Changing a nanobody against a DUF1064 domain-containing protein

The target, a DUF1064 domain-containing protein: MDGYTFDSLSEARRYGELKIEELAGNISALKVHPRFCLDVNGVHVCDYEADFTYCRNGRFVVEDVKSTATVTRLYRVKKKLMLAVLGITIQEVYGT

The starting nanobody, numbered sequentially along its chain: EVQLVESGGGLVQAGGSLRLSCVASGIIKSLNNVAWYRQPPGNERDWVATIVSGNTYHADSVKGRFTVSRDNAKNTLYLQMNSLEPEDTATYYCWDHKRKIWGQGTLVTVSS

A model of the two together, with the target as the first chain:
Amino acid sequence: MDGYTFDSLSEARRYGELKIEELAGNISALKVHPRFCLDVNGVHVCDYEADFTYCRNGRFVVEDVKSTATVTRLYRVKKKLMLAVLGITIQEVYGT
Amino acid sequence: EVQLVESGGGLVQAGGSLRLSCVASGIIKSLNNVAWYRQPPGNERDWVATIVSGNTYHADSVKGRFTVSRDNAKNTLYLQMNSLEPEDTATYYCWDHKRKIWGQGTLVTVSS
Repeated sequence: MDGYTFDSLSEARRYGELKIEELAGNISALKVHPRFCLDVNGVHVCDYEADFTYCRNGRFVVEDVKSTATVTRLYRVKKKLMLAVLGITIQEVYGT
Repeated sequence: EVQLVESGGGLVQAGGSLRLSCVASGIIKSLNNVAWYRQPPGNERDWVATIVSGNTYHADSVKGRFTVSRDNAKNTLYLQMNSLEPEDTATYYCWDHKRKIWGQGTLVTVSS
């Protein structure tokens, strides 16, 4: 889909929805699979790869398409680090 | 006490270029999630660009003309503004999202 490979049908479906919103002008700067370095005091702890990022209503959004099976202990740690290091609360979108 | 200080604003003719700087002071050791906003005279603050963990994002109105960048060694955020238009006239502010801190602003005036 537009040259991207998605990890699930839910993710691919969400991309389609976001692309429509971008074309309509409701979001901007849509990116797929951006990576975030999570460093604490110059020490690299881990990376987090989001499903999508974009800007909506002047707010930068980091989005992850989740199911109950993908909310792992490691994901929860990375979610806390995204908040603590970057001040980002991940927007979780549950697929159907 | 932590502060963000913008500089580099001024008067420039349409089609010209400016580079804005935002320097962090105090205990701020890195600018990991920072943005530029602008407030045109008599209007609300509008988002311009964001840099977060090496990823850059620009508003559609400035895409291709403005470039946000960062120098972590100097603890400085930059906004390179090319092909300036009169509607770019505004006070430009930097924003540290993690710390919820605004700078004091630097005025950019673009004359026709």

All structures and outcomes here are computed predictions that no experiment has verified.

Q: What happens when the binder has phenylalanine in place of Tyr57 (CDR2) and glutamine in place of His97 (CDR3)?

A: The modelled interface improves, and this design becomes the template, the base for further changes. The ring at 57 gives up a hydrogen bond to target Thr53 and contact with Ala29, but reaches Pro34 and Phe36, whose nonpolar surfaces may suit phenylalanine. Gln97 keeps histidine's hydrogen bond to the target's Gly87 backbone. Neither change can be credited alone.

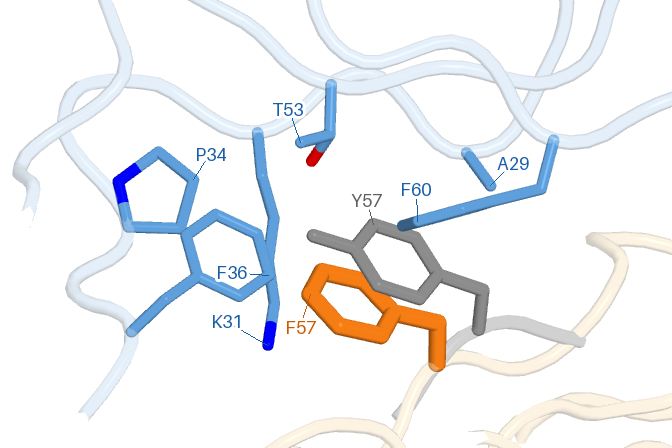
Phenylalanine (orange) in place of Tyr57 (gray), with target Pro34, Phe36 and Thr53 (blue). These views use one predicted model apiece and draw its polar contacts as dashes; the text follows the consensus of the predictions, so the two can differ.

Q: What about alanine in place of Val52 and lysine in place of Ser53 (both CDR2), with arginine in place of Lys98 (CDR3)?

A: The predicted loss is large, and the binder cannot be placed reliably. In the template, Val52 and Ser53 both rest against target Phe36 and Leu86, so disturbing that hydrophobic patch may contribute.

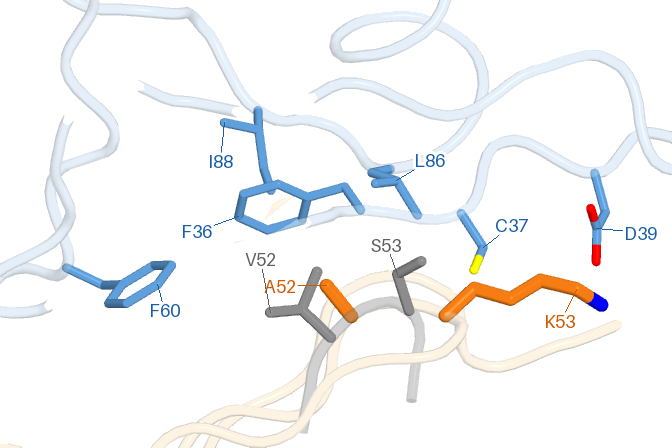
Lysine in place of Ser53 and alanine in place of Val52, near target Phe36 and Leu86.

Q: How does lysine in place of Ser53 fare alongside tyrosine in place of His58 (CDR2) and arginine in place of Lys100 (CDR3)?

A: Predicted affinity decreases sharply, leaving no dependable structure. Of the replaced residues, only Ser53 engages the target appreciably, including a hydrogen bond to its Cys37 backbone, but its role is not isolated.

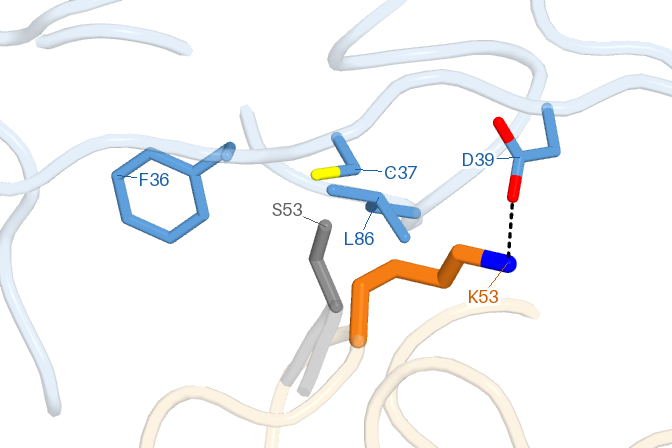
Lysine in place of Ser53, near target Cys37 and Asp39.

Q: And threonine in place of Asn33 (CDR1), glycine in place of Ser53 and tyrosine in place of Phe57?

A: The modelled interface deteriorates. Positions 33 and 53 still hydrogen-bond to the target backbone but lose their snug fit against its Leu86, while tyrosine leaves target Pro34 and Phe36. Thinner hydrophobic contact is a plausible cause.

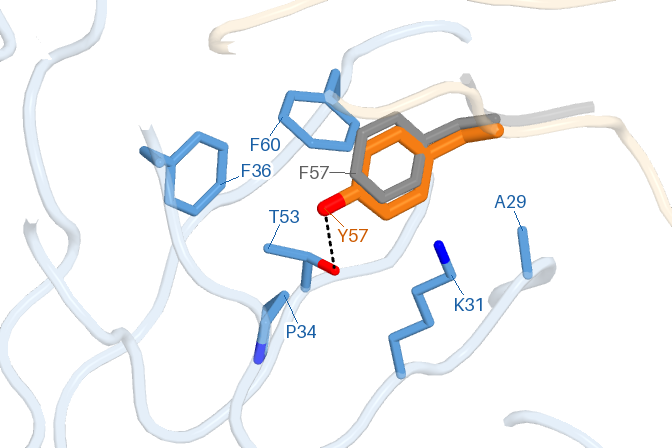
Tyrosine in place of Phe57, near target Lys31, Thr53 and Phe60.

Q: What follows from leucine in place of Val52, lysine in place of Ser53 and methionine in place of Phe57?

A: These CDR2 changes are predicted to destabilize the complex greatly. The new contacts are uncertain, but all three original side chains touch target Phe36, and flexible methionine may substitute poorly for a flat ring.

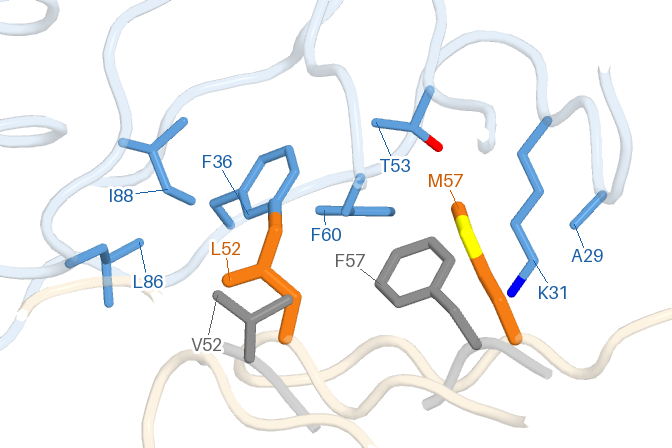
Methionine in place of Phe57 and leucine in place of Val52, near target Phe36 and Phe60.

Q: What does alanine do in place of Asn33, Val52 and Lys98 together?

A: It brings a predicted loss. Ala33 cannot make asparagine's hydrogen bond to the target's Leu86 backbone, and Ala52 keeps target Phe36 but no longer reaches Leu86. Position 98 has little contact before or after.

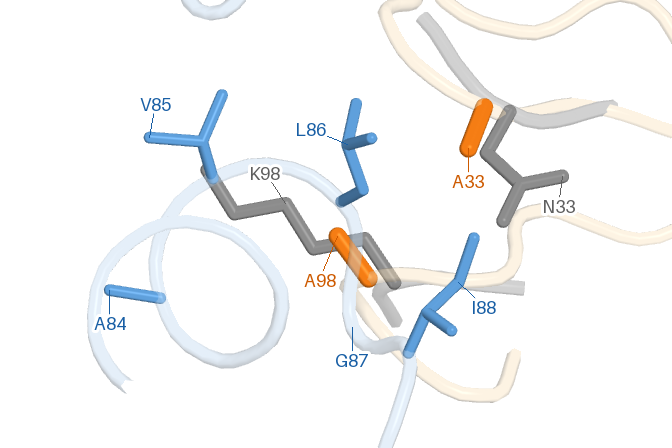
Alanine in place of Lys98 and Asn33, near target Val85, Leu86 and Gly87.

Q: What about arginine in place of both Ser53 and Gln97?

A: The pair is predicted to be very harmful, and no convincing complex emerges. Both original residues hydrogen-bond to the target backbone, at Cys37 and Gly87 respectively, and long, charged replacements may fit this template poorly.

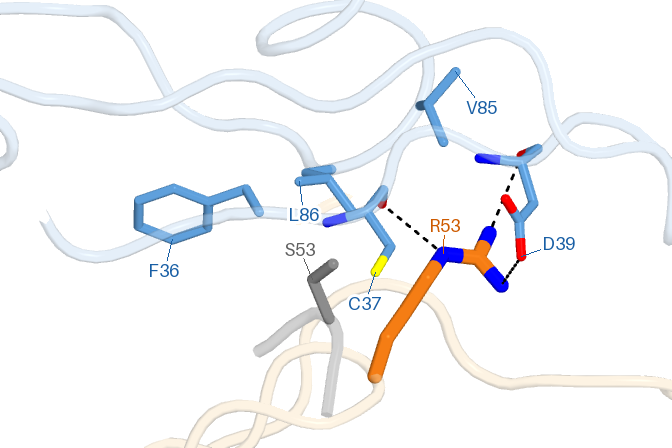
Arginine in place of Ser53, near target Phe36, Cys37 and Asp39.

Q: Suppose the binder has tyrosine in place of Asn32 (CDR1), serine in place of Asn55 (CDR2) and arginine in place of Lys98?

A: Predicted affinity decreases. Yet Ser55 preserves the hydrogen bond to the target's Arg35 backbone, Arg98 adds one to its Ala84 backbone, and Tyr32 and Arg98 settle against target Val85. Binder Asp60 leaves target Ser28, but the contacts offer no clear explanation.

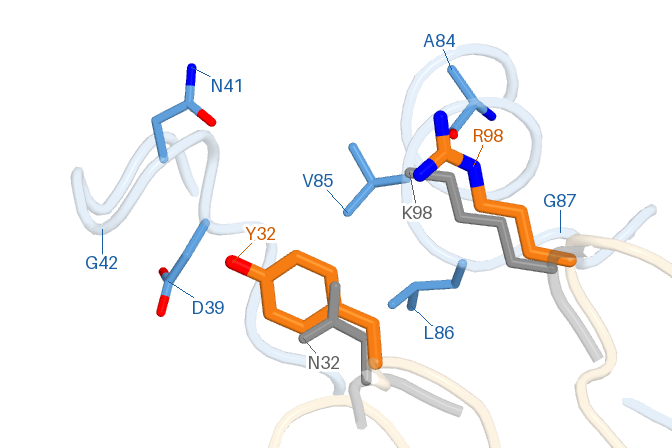
Arginine in place of Lys98 and tyrosine in place of Asn32, near target Ala84 and Val85.

Q: What comes of serine in place of Asn33, lysine in place of Ser53 and alanine in place of Asn55?

A: There is a predicted gain, making this design the template. Lys53 trades serine's contacts with target Phe36 and Leu86 for a salt bridge to the target's negatively charged Asp39. Ser33 retains the hydrogen bond to target Leu86, while Ala55 forfeits that to target Arg35. The earlier Lys53 designs all have Asn33 and Asn55, so lysine may need a smaller residue at one or both positions.

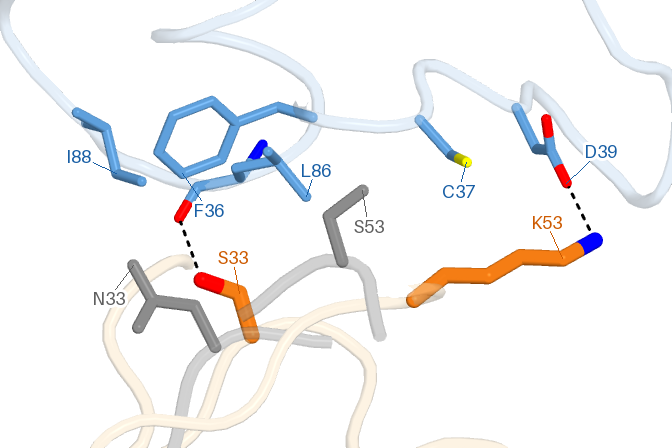
Lysine in place of Ser53 and serine in place of Asn33, near target Asp39 and Leu86.

Q: How about proline in place of Ser33 and leucine in place of Lys98?

A: The modelled interface deteriorates severely, with no trustworthy arrangement remaining. Lys98 only grazes the target, whereas Ser33 bonds to its Leu86 backbone. Proline donates no hydrogen bond and may also distort CDR1.

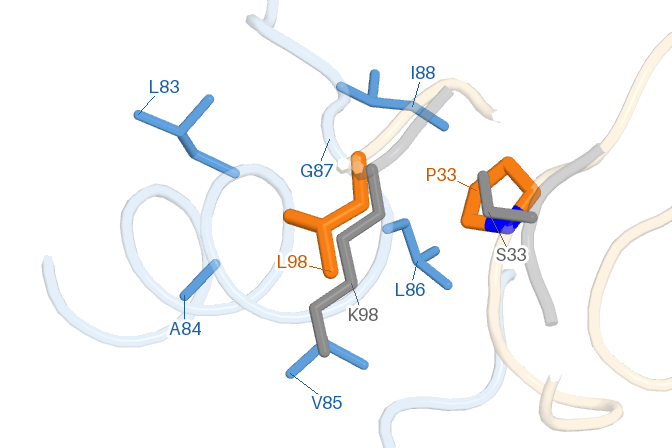
Proline in place of Ser33 and leucine in place of Lys98, overlaid on the template near target Leu86.

Q: And arginine in place of Lys53, with isoleucine in place of Phe57?

A: A large loss is predicted. Arginine maintains the salt bridge to target Asp39, but isoleucine loses target Pro34, Phe36 and Thr53, and binder Thr56 loses its hydrogen bond to target Lys31. The missing ring seems the likelier cause, though the changes are not separated.

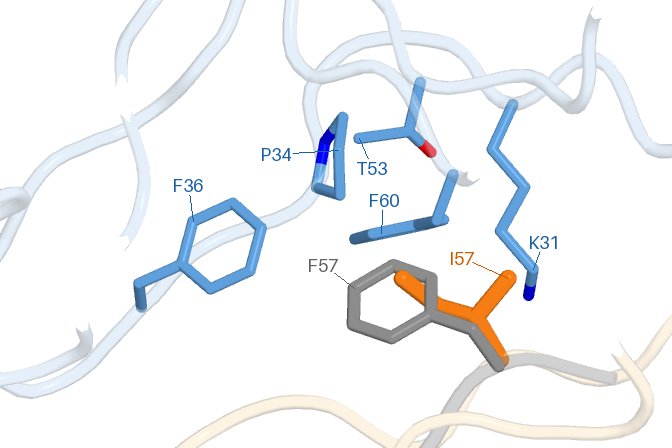
Isoleucine in place of Phe57, near target Lys31, Phe36 and Phe60.

Q: What happens with threonine in place of Lys53, leucine in place of Phe57 and phenylalanine in place of Lys98?

A: Predicted affinity decreases steeply, and the binder's position is unresolved. Threonine lacks the charge to pair with target Asp39, and leucine may cover less of the surface around target Phe36 than a ring does.

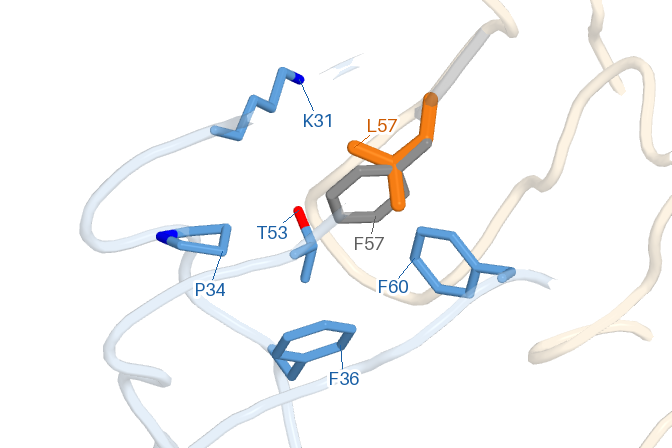
Leucine in place of Phe57, overlaid on the template near target Phe36 and Phe60.

Q: What about leucine in place of Val52 and aspartate in place of Phe57?

A: This is predicted to destabilize the complex severely, leaving no reliable contacts to inspect. Burying aspartate's charge where Phe57 meets target Pro34, Phe36 and Phe60 is probably costly, and leucine may crowd valine's site.

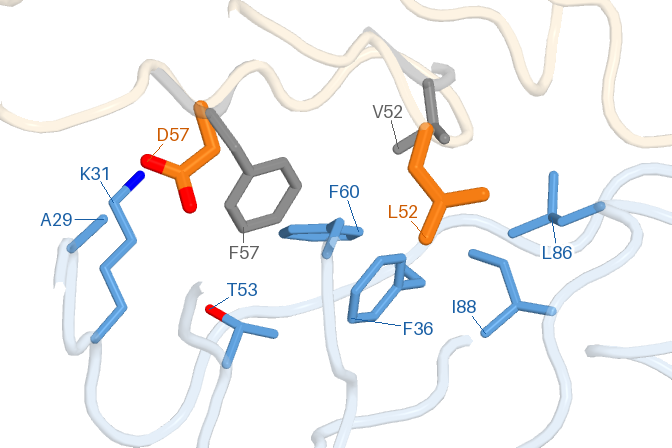
Aspartate in place of Phe57 and leucine in place of Val52, overlaid on the template near target Phe36.

Q: How does the binder fare with serine in place of Ala55, tyrosine in place of His58 and arginine in place of Lys98?

A: Predicted affinity increases, and this design becomes the template. Ser55 and Arg98 turn glancing contacts into hydrogen bonds to the target backbone, at Arg35 and Ala84 respectively, while Tyr58, like histidine, only brushes target Ala29. The bonds may help, although the earlier predicted loss with Ser55, Arg98 and Tyr32 suggests that context matters.

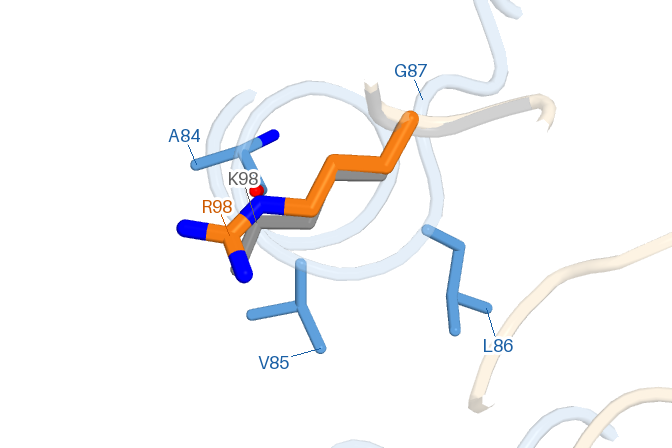
Arginine in place of Lys98, near target Ala84 and Val85.

Q: What follows from isoleucine in place of Asn32, alanine in place of Val52 and arginine in place of Lys100?

A: The set is predicted to be harmless but offers no clear gain, so the template stays. Position 32 remains peripheral, Ala52 here keeps valine's contacts with target Phe36 and Leu86, and Arg100 bonds to the target's Gly87 backbone as lysine does.

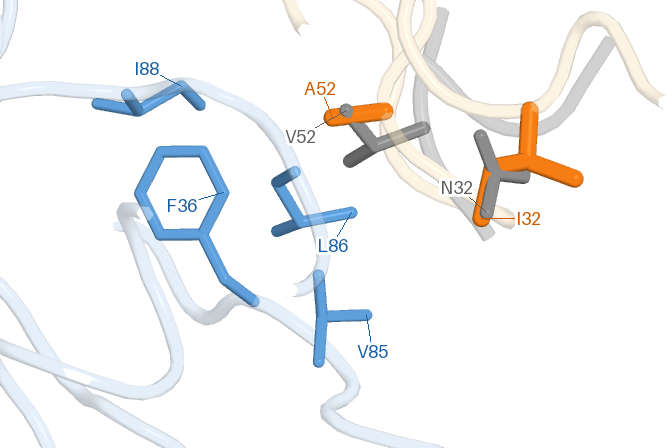
Alanine in place of Val52 and isoleucine in place of Asn32, near target Phe36 and Val85.

Q: And asparagine in place of Lys53, with alanine in place of Arg98?

A: The pair is predicted to be harmful. Asn53 hydrogen-bonds to the target's Cys37 backbone but loses the salt bridge to Asp39. Ala98 touches target Leu86 but drops the bond to Ala84. Either missing interaction could be responsible.

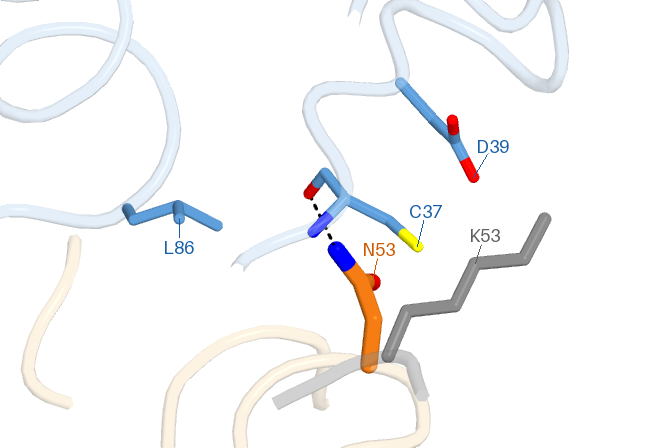
Asparagine in place of Lys53, near target Cys37 and Asp39.

The best design overall carries Ser33, Lys53, Ser55, Phe57, Tyr58, Gln97 and Arg98, for a large predicted gain over the start and a confidently modelled interface.

Its sequence: EVQLVESGGGLVQAGGSLRLSCVASGIIKSLNSVAWYRQPPGNERDWVATIVKGSTFYADSVKGRFTVSRDNAKNTLYLQMNSLEPEDTATYYCWDQRRKIWGQGTLVTVSS

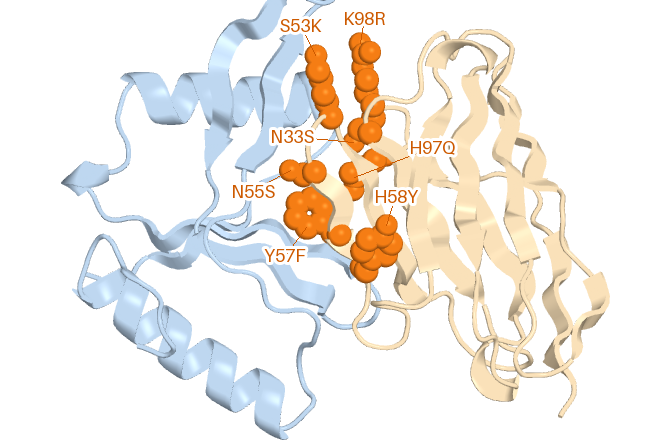
The final complex, with the target pale blue, the binder pale orange and side chains that differ from the start as orange spheres.

Against this target, the predictions favor a binder anchored through CDR2: phenylalanine at 57 against target Pro34, Phe36 and Phe60, a small nonpolar residue at 52, and lysine at 53 opposite target Asp39, accompanied by small residues at binder positions 33 and 55. They also favor hydrogen bonds to the target backbone, from binder Ser33 to Leu86, Ser55 to Arg35, Arg98 to Ala84, and lysine or arginine at 100 to Gly87. Framework Trp47 adds contact with target Cys55 and Phe60.

Although every change is judged in combination, the predictions argue against a nonaromatic residue at binder position 57, proline at 33, leucine at 52, and a long, positive side chain at 53 while Asn33 and Asn55 remain.